# Fitting a nanobody to a LexA repressor DNA-binding domain-containing protein

A surface that mixes hydrocarbon with exposed polar groups poses two problems at once. A binder must cover the nonpolar side chains, and it must also supply hydrogen-bond partners to the polar groups from which it displaces water. The site considered here, on a LexA repressor DNA-binding domain-containing protein from Streptomyces sp. L-9-10, was of this kind: helices bearing aromatic and aliphatic side chains lay beside loops rich in glycine and threonine.

The target sequence, possibly one domain of the protein: MPRGLSDEYLAFLSAVYVRVVEVGQRAPIQDLEQVTGTKQATLKGHLRAARQRGFLTKVEGKAGGQLTDKAHNILKRIQPGGTTAEDAR

The starting nanobody, a VHH of 118 residues: EVQLVESGGGLVQPGGSLRLSCAASDYFFNLYTIGWYRQAPGKGREFVAAITGGGKANYADSVKGRFTISRDNSKNTVYLQMNSLRAEDTAVYYCAASTYARPDLHYWGQGTQVTVSS

Computed backbone of the complex, before any changes:
């Protein structure tokens, strides 16, 4: 049973997905499943919704995309600031 | 924003066990990798263990075979089971959350003291 296809969830998932594609160790959806614990079929539907609702751009014929300004604005609101491990020493 | 609260620290004899808990307040808990770090007096903060939203764990070499990290996403909680404790495990233990999207940034708890002493 899916939990919350909210704007906040989709923006956050999209940011994780962009990074997973960037590091490129395996098939991106497999890697996303391992990182999130969400099944691949569900992730594909969530990423489709993220693109349809304007959080993640398309790359024709292949995996990937970039975060939109809409996604960046949401992420600033729900994940302000943090401390690097060096700053915390 | 994610907030983390550690608990379970205390005083224990060498060879003993403790279980640390890290409770999180964020509804997107499965998107975070949760880790444990420790800081002994006069030393820098060092990595202990981490676990992804999907349950993949990794450990520092110094704790492999003695410590086990686990998570319960239904309770928004990560656990560190520490067995066969040694004096050199004495430290403040910190829970930290990070995401694959921002792996250089961590959101830290306040820390819990673990003291291993006779």
């Amino acid at each position: 049973m899916p939990r919350g296809l909210s704007d906040e969830y989709l923006a956050f998932l999209s940011a994780v997905y962009v990074r997973v594609v960037e590091v490129g160790q395996r098939a991106p959806i497999q890697d996303l499943e391992q990182v999130t614990g969400t099944k691949q079929a569900t992730l594909k539907g969530h990423l489709r919704a993220a693109r349809q609702r304007g959080f993640l751009t398309k790359v024709e014929g292949k995996a990937g995309g970039q975060l939109t300004d809409k996604a960046h604005n949401i992420l600033k609101r729900i994940q302000p600031g943090g401390t690097t491990a060096e700053d915390a020493r | 924003e994610v907030q983390l609260v550690e608990s379970g620290g205390g005083l224990v004899q060498p060879g003993g066990s403790l279980r640390l808990s890290c409770a999180a307040s964020d509804y997107f808990f499965n998107l975070y990798t949760i880790g444990w770090y420790r800081q002994a007096p006069g030393k820098g903060r060092e990595f202990v263990a981490a676990i992804t939203g999907g349950g993949k764990a990794n450990y520092a070499d110094s704790v492999k075979g003695r410590f086990t990290i686990s998570r319960d996403n239904s309770k928004n909680t990560v656990y560190l089971q520490m067995n066969s404790l040694r004096a050199e495990d004495t430290a403040v233990y910190y829970c930290a959350a990070s995401t694959y999207a921002r792996p250089d940034l961590h959101y830290w708890g306040q820390g819990t003291q673990v003291t291993v002493s006779s």

All complexes were modeled, so the structures and binding outcomes are predictions and not measurements. Residues are numbered sequentially along each chain, not by an antibody convention.

In the starting model, the binder's first complementarity-determining region (CDR1) lay against target Y9 and F12, and CDR2 met a helix end at target Q34 and V35. CDR3 extended from the helical surface to the target loop around G81 and T83, while the framework touched target P80 and A88.

## Round 1: Y27N + F28M + T52A

With Y27N and F28M in CDR1 and T52A in CDR2, predicted affinity was higher than for the starting design. Binder position 27 made no lasting contact as either tyrosine or asparagine. Methionine at 28 rested against target E8, Y9 and F12, as phenylalanine had, so a flexible nonpolar chain could stand in for the ring. T52A gave up a hydrogen bond to the backbone of target Q34, leaving an alanine that only grazed Q34 and V35.

These contacts did not explain the gain, and no single mutation could be credited. All three were carried forward.

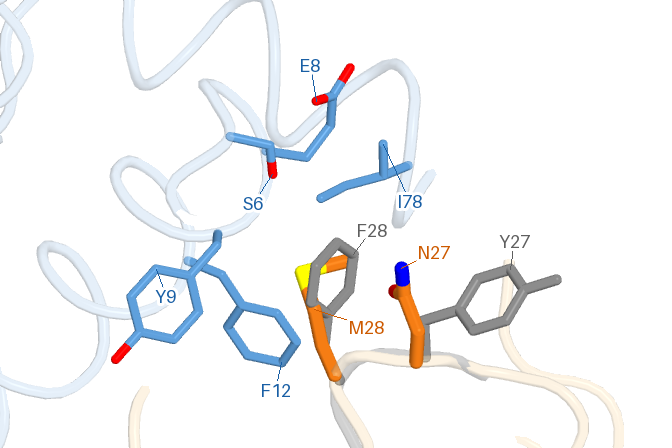
Binder mutations F28M and Y27N near target E8, Y9 and F12, with old side chains in gray, new ones in orange and target residues in blue. Only one of the repeated predictions is pictured each time, with dashes for its possible hydrogen bonds; some don't hold up in repeat predictions, and the text doesn't count them.

## Round 2: G54N

The CDR2 mutation G54N made the nanobody far less likely to bind, by the model. Binder G54 had hydrogen-bonded to the backbone at the target's helix end around Q34, using its own main chain. With asparagine there, the model could not place the nanobody reliably. Glycine permits close approach and backbone angles that other residues adopt with difficulty, and either property may have been needed. G54 was retained.

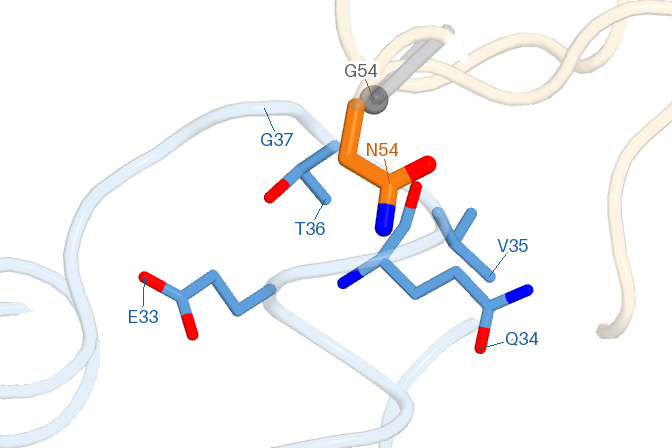
Binder mutation G54N beside target residues E33 to G37.

## Round 3: N30Y

Predicted affinity fell steeply with N30Y, in CDR1. The binder's asparagine had formed hydrogen bonds to target T38 and to the backbone of T36, where a helix gave way to a loop. The tyrosine variant had no dependable modeled arrangement. A short amide can donate and accept hydrogen bonds close to its own backbone, whereas tyrosine holds its hydroxyl beyond a rigid ring and probably could not reach the same partners. The asparagine stayed.

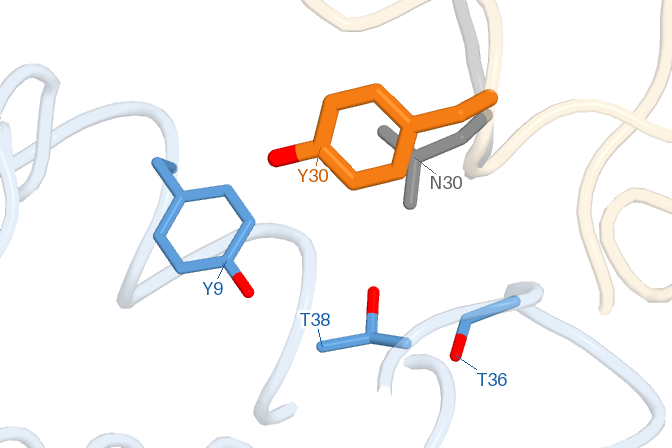
Binder mutation N30Y near target Y9, T36 and T38, with the variant superimposed on the earlier design's pose.

## Round 4: L31N

Changing the next CDR1 residue, L31N, gave a much lower predicted affinity than the best design so far. The leucine had nestled among target Y9, F12, L13 and T36, and its replacement left the binding geometry uncertain. Asparagine is roughly similar in shape but polar. The likely difficulty was that its amide would have to shed water in a largely nonpolar setting with few compensating hydrogen bonds. L31 was kept.

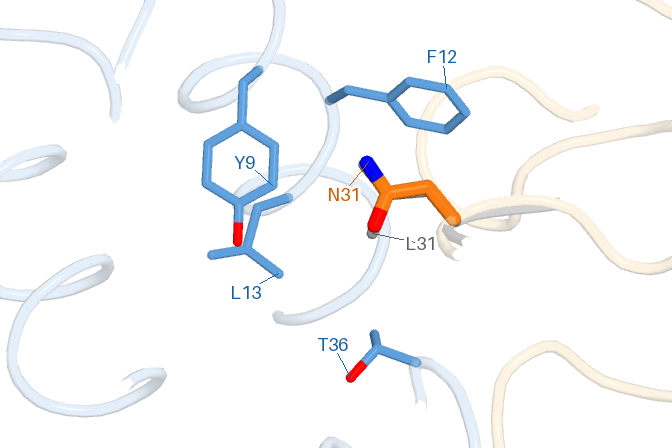
Binder mutation L31N among target Y9, F12, L13 and T36, overlaid on the earlier design's pose.

## Round 5: Y32W

By the model, Y32W in CDR1 made binding less likely. Tryptophan lay against target F12, as tyrosine had, and binder A101 gained contact with target V16. Elsewhere, however, binder H106 lost its backbone hydrogen bond to target T83, and binder Y107 no longer rested on target G81 and G82. The larger ring may have shifted the nanobody enough to loosen CDR3 from the target loop. The mutation was not adopted.

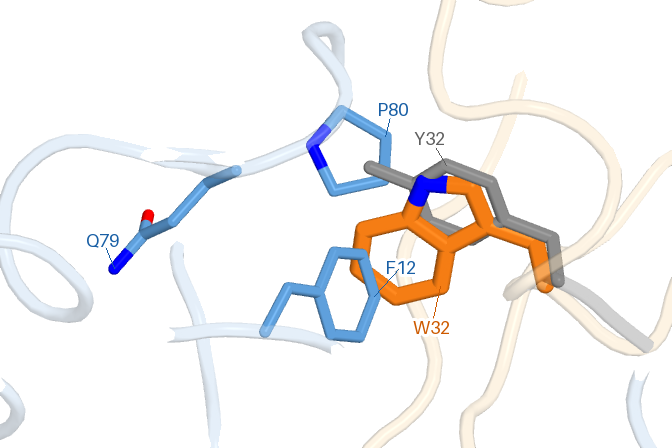
Binder mutation Y32W with target F12, Q79 and P80.

## Round 6: H106A

The CDR3 mutation H106A lowered predicted affinity. Binder H106 had made a backbone-to-backbone hydrogen bond with target T83, while alanine only brushed T83 and T84. Binder M28 also lost contact with target E8. Alanine has the same main-chain groups as histidine, so the effect was presumably indirect: the histidine side chain may have helped hold the backbone in position. H106 remained.

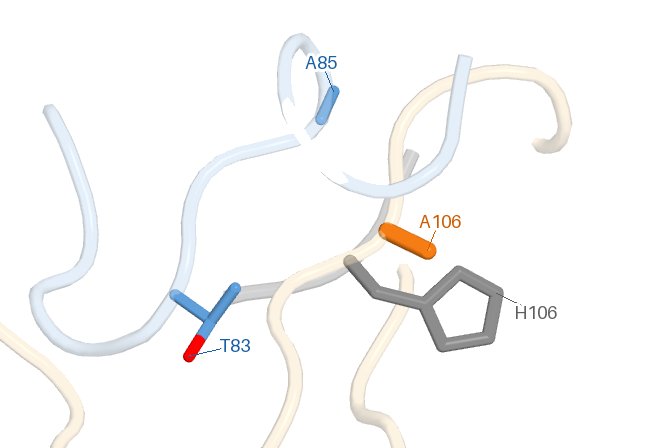
Binder mutation H106A beside target T83 and A85.

## Round 7: Y107I

A nanobody carrying Y107I, also in CDR3, was less likely to bind in the model than the best design so far. The tyrosine had lain along target Q79, G81 and G82, whereas isoleucine touched P80 instead. Glycines leave the peptide backbone exposed, and a flat ring can probably cover such a surface better than a branched aliphatic chain. The tyrosine was retained.

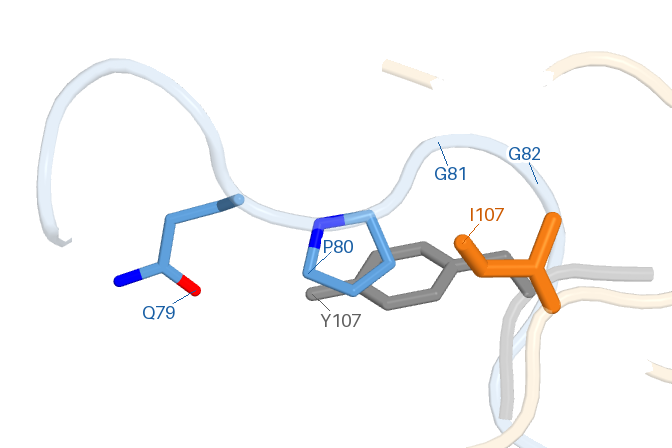
Binder mutation Y107I next to target Q79, P80, G81 and G82.

## Round 8: D104Q

Predicted affinity rose with D104Q in CDR3. Both aspartate and glutamine made only glancing contact with target T83, T84 and A85, but binder Y107 acquired a hydrogen bond to the backbone of target Q79. Removing a negative charge may have reduced the cost of partial burial or allowed CDR3 to settle differently, although the contacts at 104 itself offered no explanation. D104Q joined the best design so far.

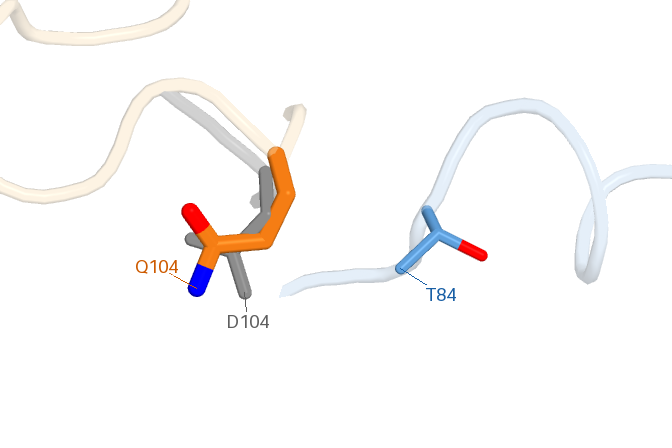
Binder mutation D104Q near target T84.

## Round 9: N27Y + L31V + H106M

Combining N27Y and L31V in CDR1 with H106M in CDR3 made binding much less likely, by the model. Beforehand, binder N27 had come to touch target R3, L31 had occupied the nonpolar patch around target F12, and H106 had bonded to the backbone of target T83. No trustworthy complex emerged for the variant.

Valine may have been too short to fill the leucine's place, which would agree with round 4 if that position needed both reach and nonpolar character. The three effects could not be separated, however, and the set was discarded.

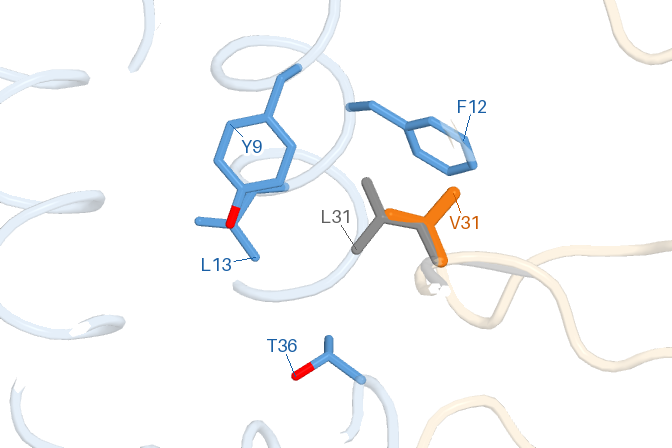
Binder mutation L31V among target Y9, F12, L13 and T36, superimposed on the earlier design's pose.

## Round 10: A101Y

The model rated the nanobody more likely to bind after A101Y, in CDR3. Alanine had touched only target A15. Tyrosine spread across target F12, A15, V16 and R19 and formed a hydrogen bond to Q79. Binder Y32 also gained a hydrogen bond to target Q79, and binder R102 bonded to its backbone, while binder Y107 lost its own bond to that backbone.

The ring apparently filled space that alanine had left open, and its polar end connected the helical surface to the neighboring loop. A101Y was carried forward.

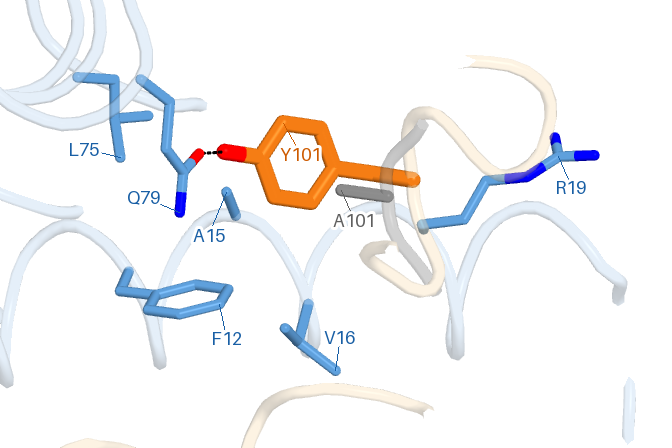
Binder mutation A101Y with target F12, A15, V16, R19, L75 and Q79.

## Round 11: Y100S

At the adjacent CDR3 position, Y100S brought a large drop in predicted affinity. The tyrosine had covered target R19, V20, V23 and V35, whereas serine made just a backbone hydrogen bond to R19. Binder Y32 lost its bond to target Q79, and framework residues Y37 and R45 lost contact with target A85 and A88, respectively. The ring probably both buried the valines and steadied the nanobody's orientation, and a new hydrogen bond did not compensate. Y100 stayed.

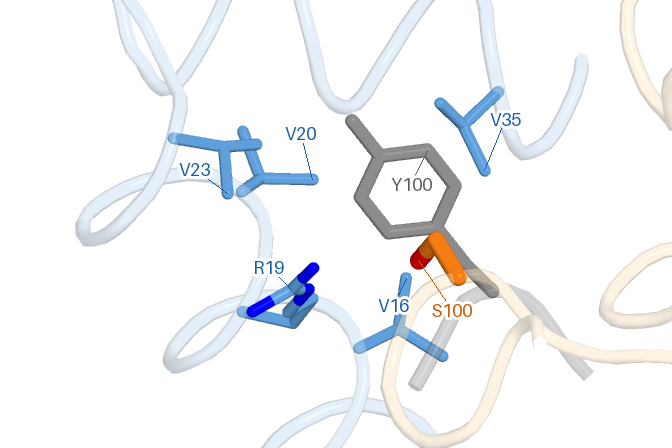
Binder mutation Y100S facing target V16, R19, V20, V23 and V35.

## Round 12: G54L

With G54L in CDR2, predicted affinity was far below that of the best design so far. The glycine had paired with the backbone of target Q34, and the leucine variant could not be positioned with any certainty. Since polar asparagine and nonpolar leucine had fared alike, the constraint appeared to be space or backbone conformation more than polarity. The glycine was again kept.

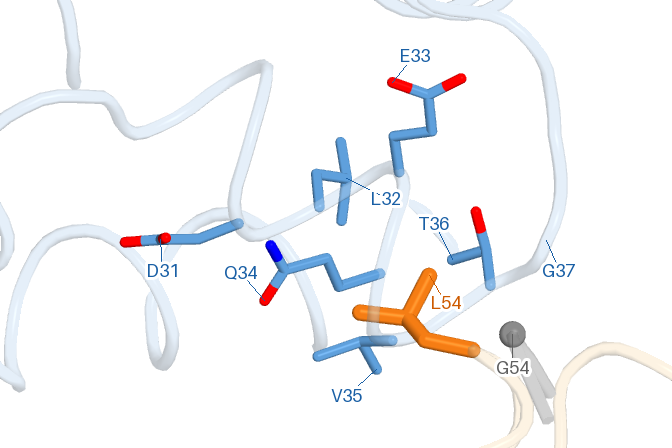
Binder mutation G54L beside target residues D31 to G37, overlaid on the earlier design's pose.

## Round 13: G53S

G53S, in the same CDR2 loop, left the nanobody far less likely to bind in the model. Binder G53 had made a main-chain hydrogen bond with the backbone of target V35, and with serine the modeled complex became unreliable. That so small an addition had so large an effect suggested a tight fit or a turn that depended on glycine. The mutation was set aside.

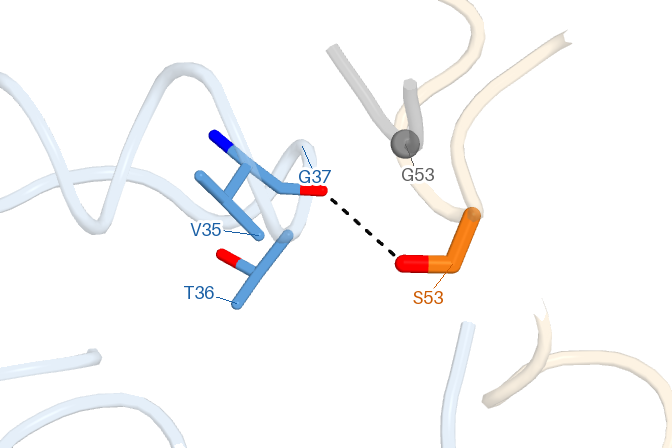
Binder mutation G53S near target V35, T36 and G37.

## Round 14: G54D + T99A + Y100E

Predicted affinity was much lower when G54D in CDR2 accompanied T99A and Y100E in CDR3. The original residues had supplied the backbone bond to target Q34, contact with target F12, and cover for the target valines near R19, respectively. The variant yielded no convincing arrangement.

Glutamate might in principle pair with target R19, but it would also bring a charge to a nonpolar surface. Positions 54 and 100 had each been sensitive alone, so the result said little about T99A. None of the three was kept.

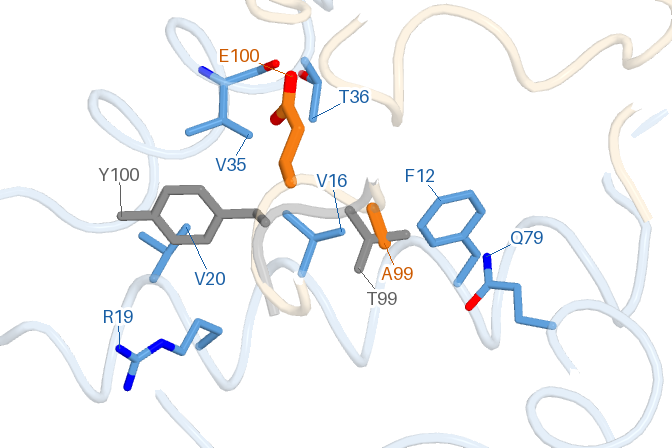
Binder mutations Y100E and T99A with target F12, V16, R19, V20, V35, T36 and Q79, superimposed on the earlier design's pose.

## Round 15: Y101L

By the model, Y101L in CDR3 made binding far less likely. Leucine still touched target F12, A15 and V16, but lacked the tyrosine's contact with R19 and its hydrogen bond to Q79. In CDR1, binder M28 and Y32 lost contact with target F12, and binder L31 with target L13. Nonpolar bulk alone was evidently insufficient. Taken with the alanine comparison, this suggested that tyrosine's length, flat shape or hydroxyl mattered, and Y101 was retained.

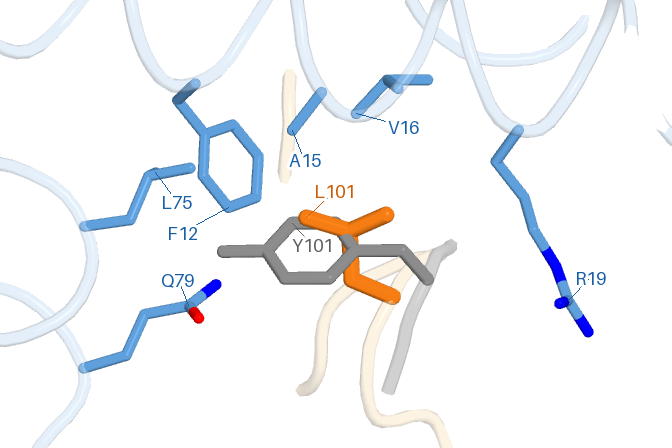
Binder mutation Y101L with target F12, A15, V16, R19, L75 and Q79.

## Round 16: L31G + Y32L + G54I

L31G and Y32L in CDR1, together with G54I in CDR2, sharply reduced predicted affinity, and the model found no secure placement. The mutations removed the leucine from the patch around target F12, replaced a tyrosine that touched F12 and bonded to target Q79, and added a branched side chain where glycine had met the backbone of target Q34. The result agreed with earlier rounds at these positions but isolated no cause. The set was not adopted.

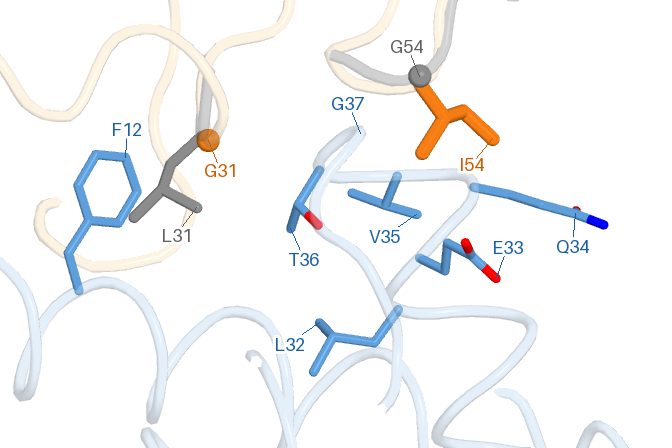
Binder mutations G54I and L31G near target F12 and residues L32 to G37, overlaid on the earlier design's pose.

## The final design

The best design overall came from round 10 and carried Y27N + F28M + T52A + A101Y + D104Q. Its predicted affinity was far higher than that of the starting nanobody, and its interface was modeled with confidence.

The final sequence: EVQLVESGGGLVQPGGSLRLSCAASDNMFNLYTIGWYRQAPGKGREFVAAIAGGGKANYADSVKGRFTISRDNSKNTVYLQMNSLRAEDTAVYYCAASTYYRPQLHYWGQGTQVTVSS

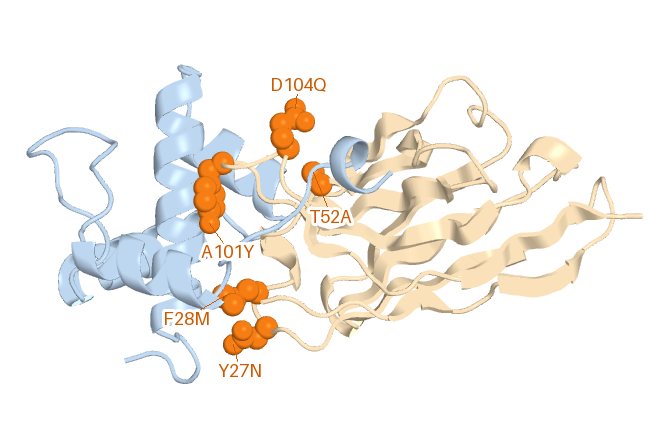
The whole final complex, with the target in pale blue, the binder in pale orange and side chains that differ from the start as orange spheres.

## What the predictions favored at this site

On the target's helical surface, the predictions favored close nonpolar cover: binder L31 against target Y9, F12 and L13, and binder Y100 over the target valines near R19. Methionine and phenylalanine both fitted at binder position 28. Tyrosine was preferred at binder positions 101 and 32, where it could touch target F12 while hydrogen-bonding to Q79.

At the helix end from target Q34 to T36, the models favored glycines at binder positions 53 and 54 for backbone pairing, with the short amide of binder N30 reaching target T36 and T38. Along the target loop from Q79 to T84, they favored the binder's flat Y107 ring, H106 with its backbone bond, and neutral glutamine over aspartate at 104.

The changes to avoid, by these predictions, were side chains added at binder positions 53 or 54, larger rings at 30 or 32, small polar replacements at 31 or 100, alanine at 106, and aliphatic substitutes for the tyrosines at 101 and 107.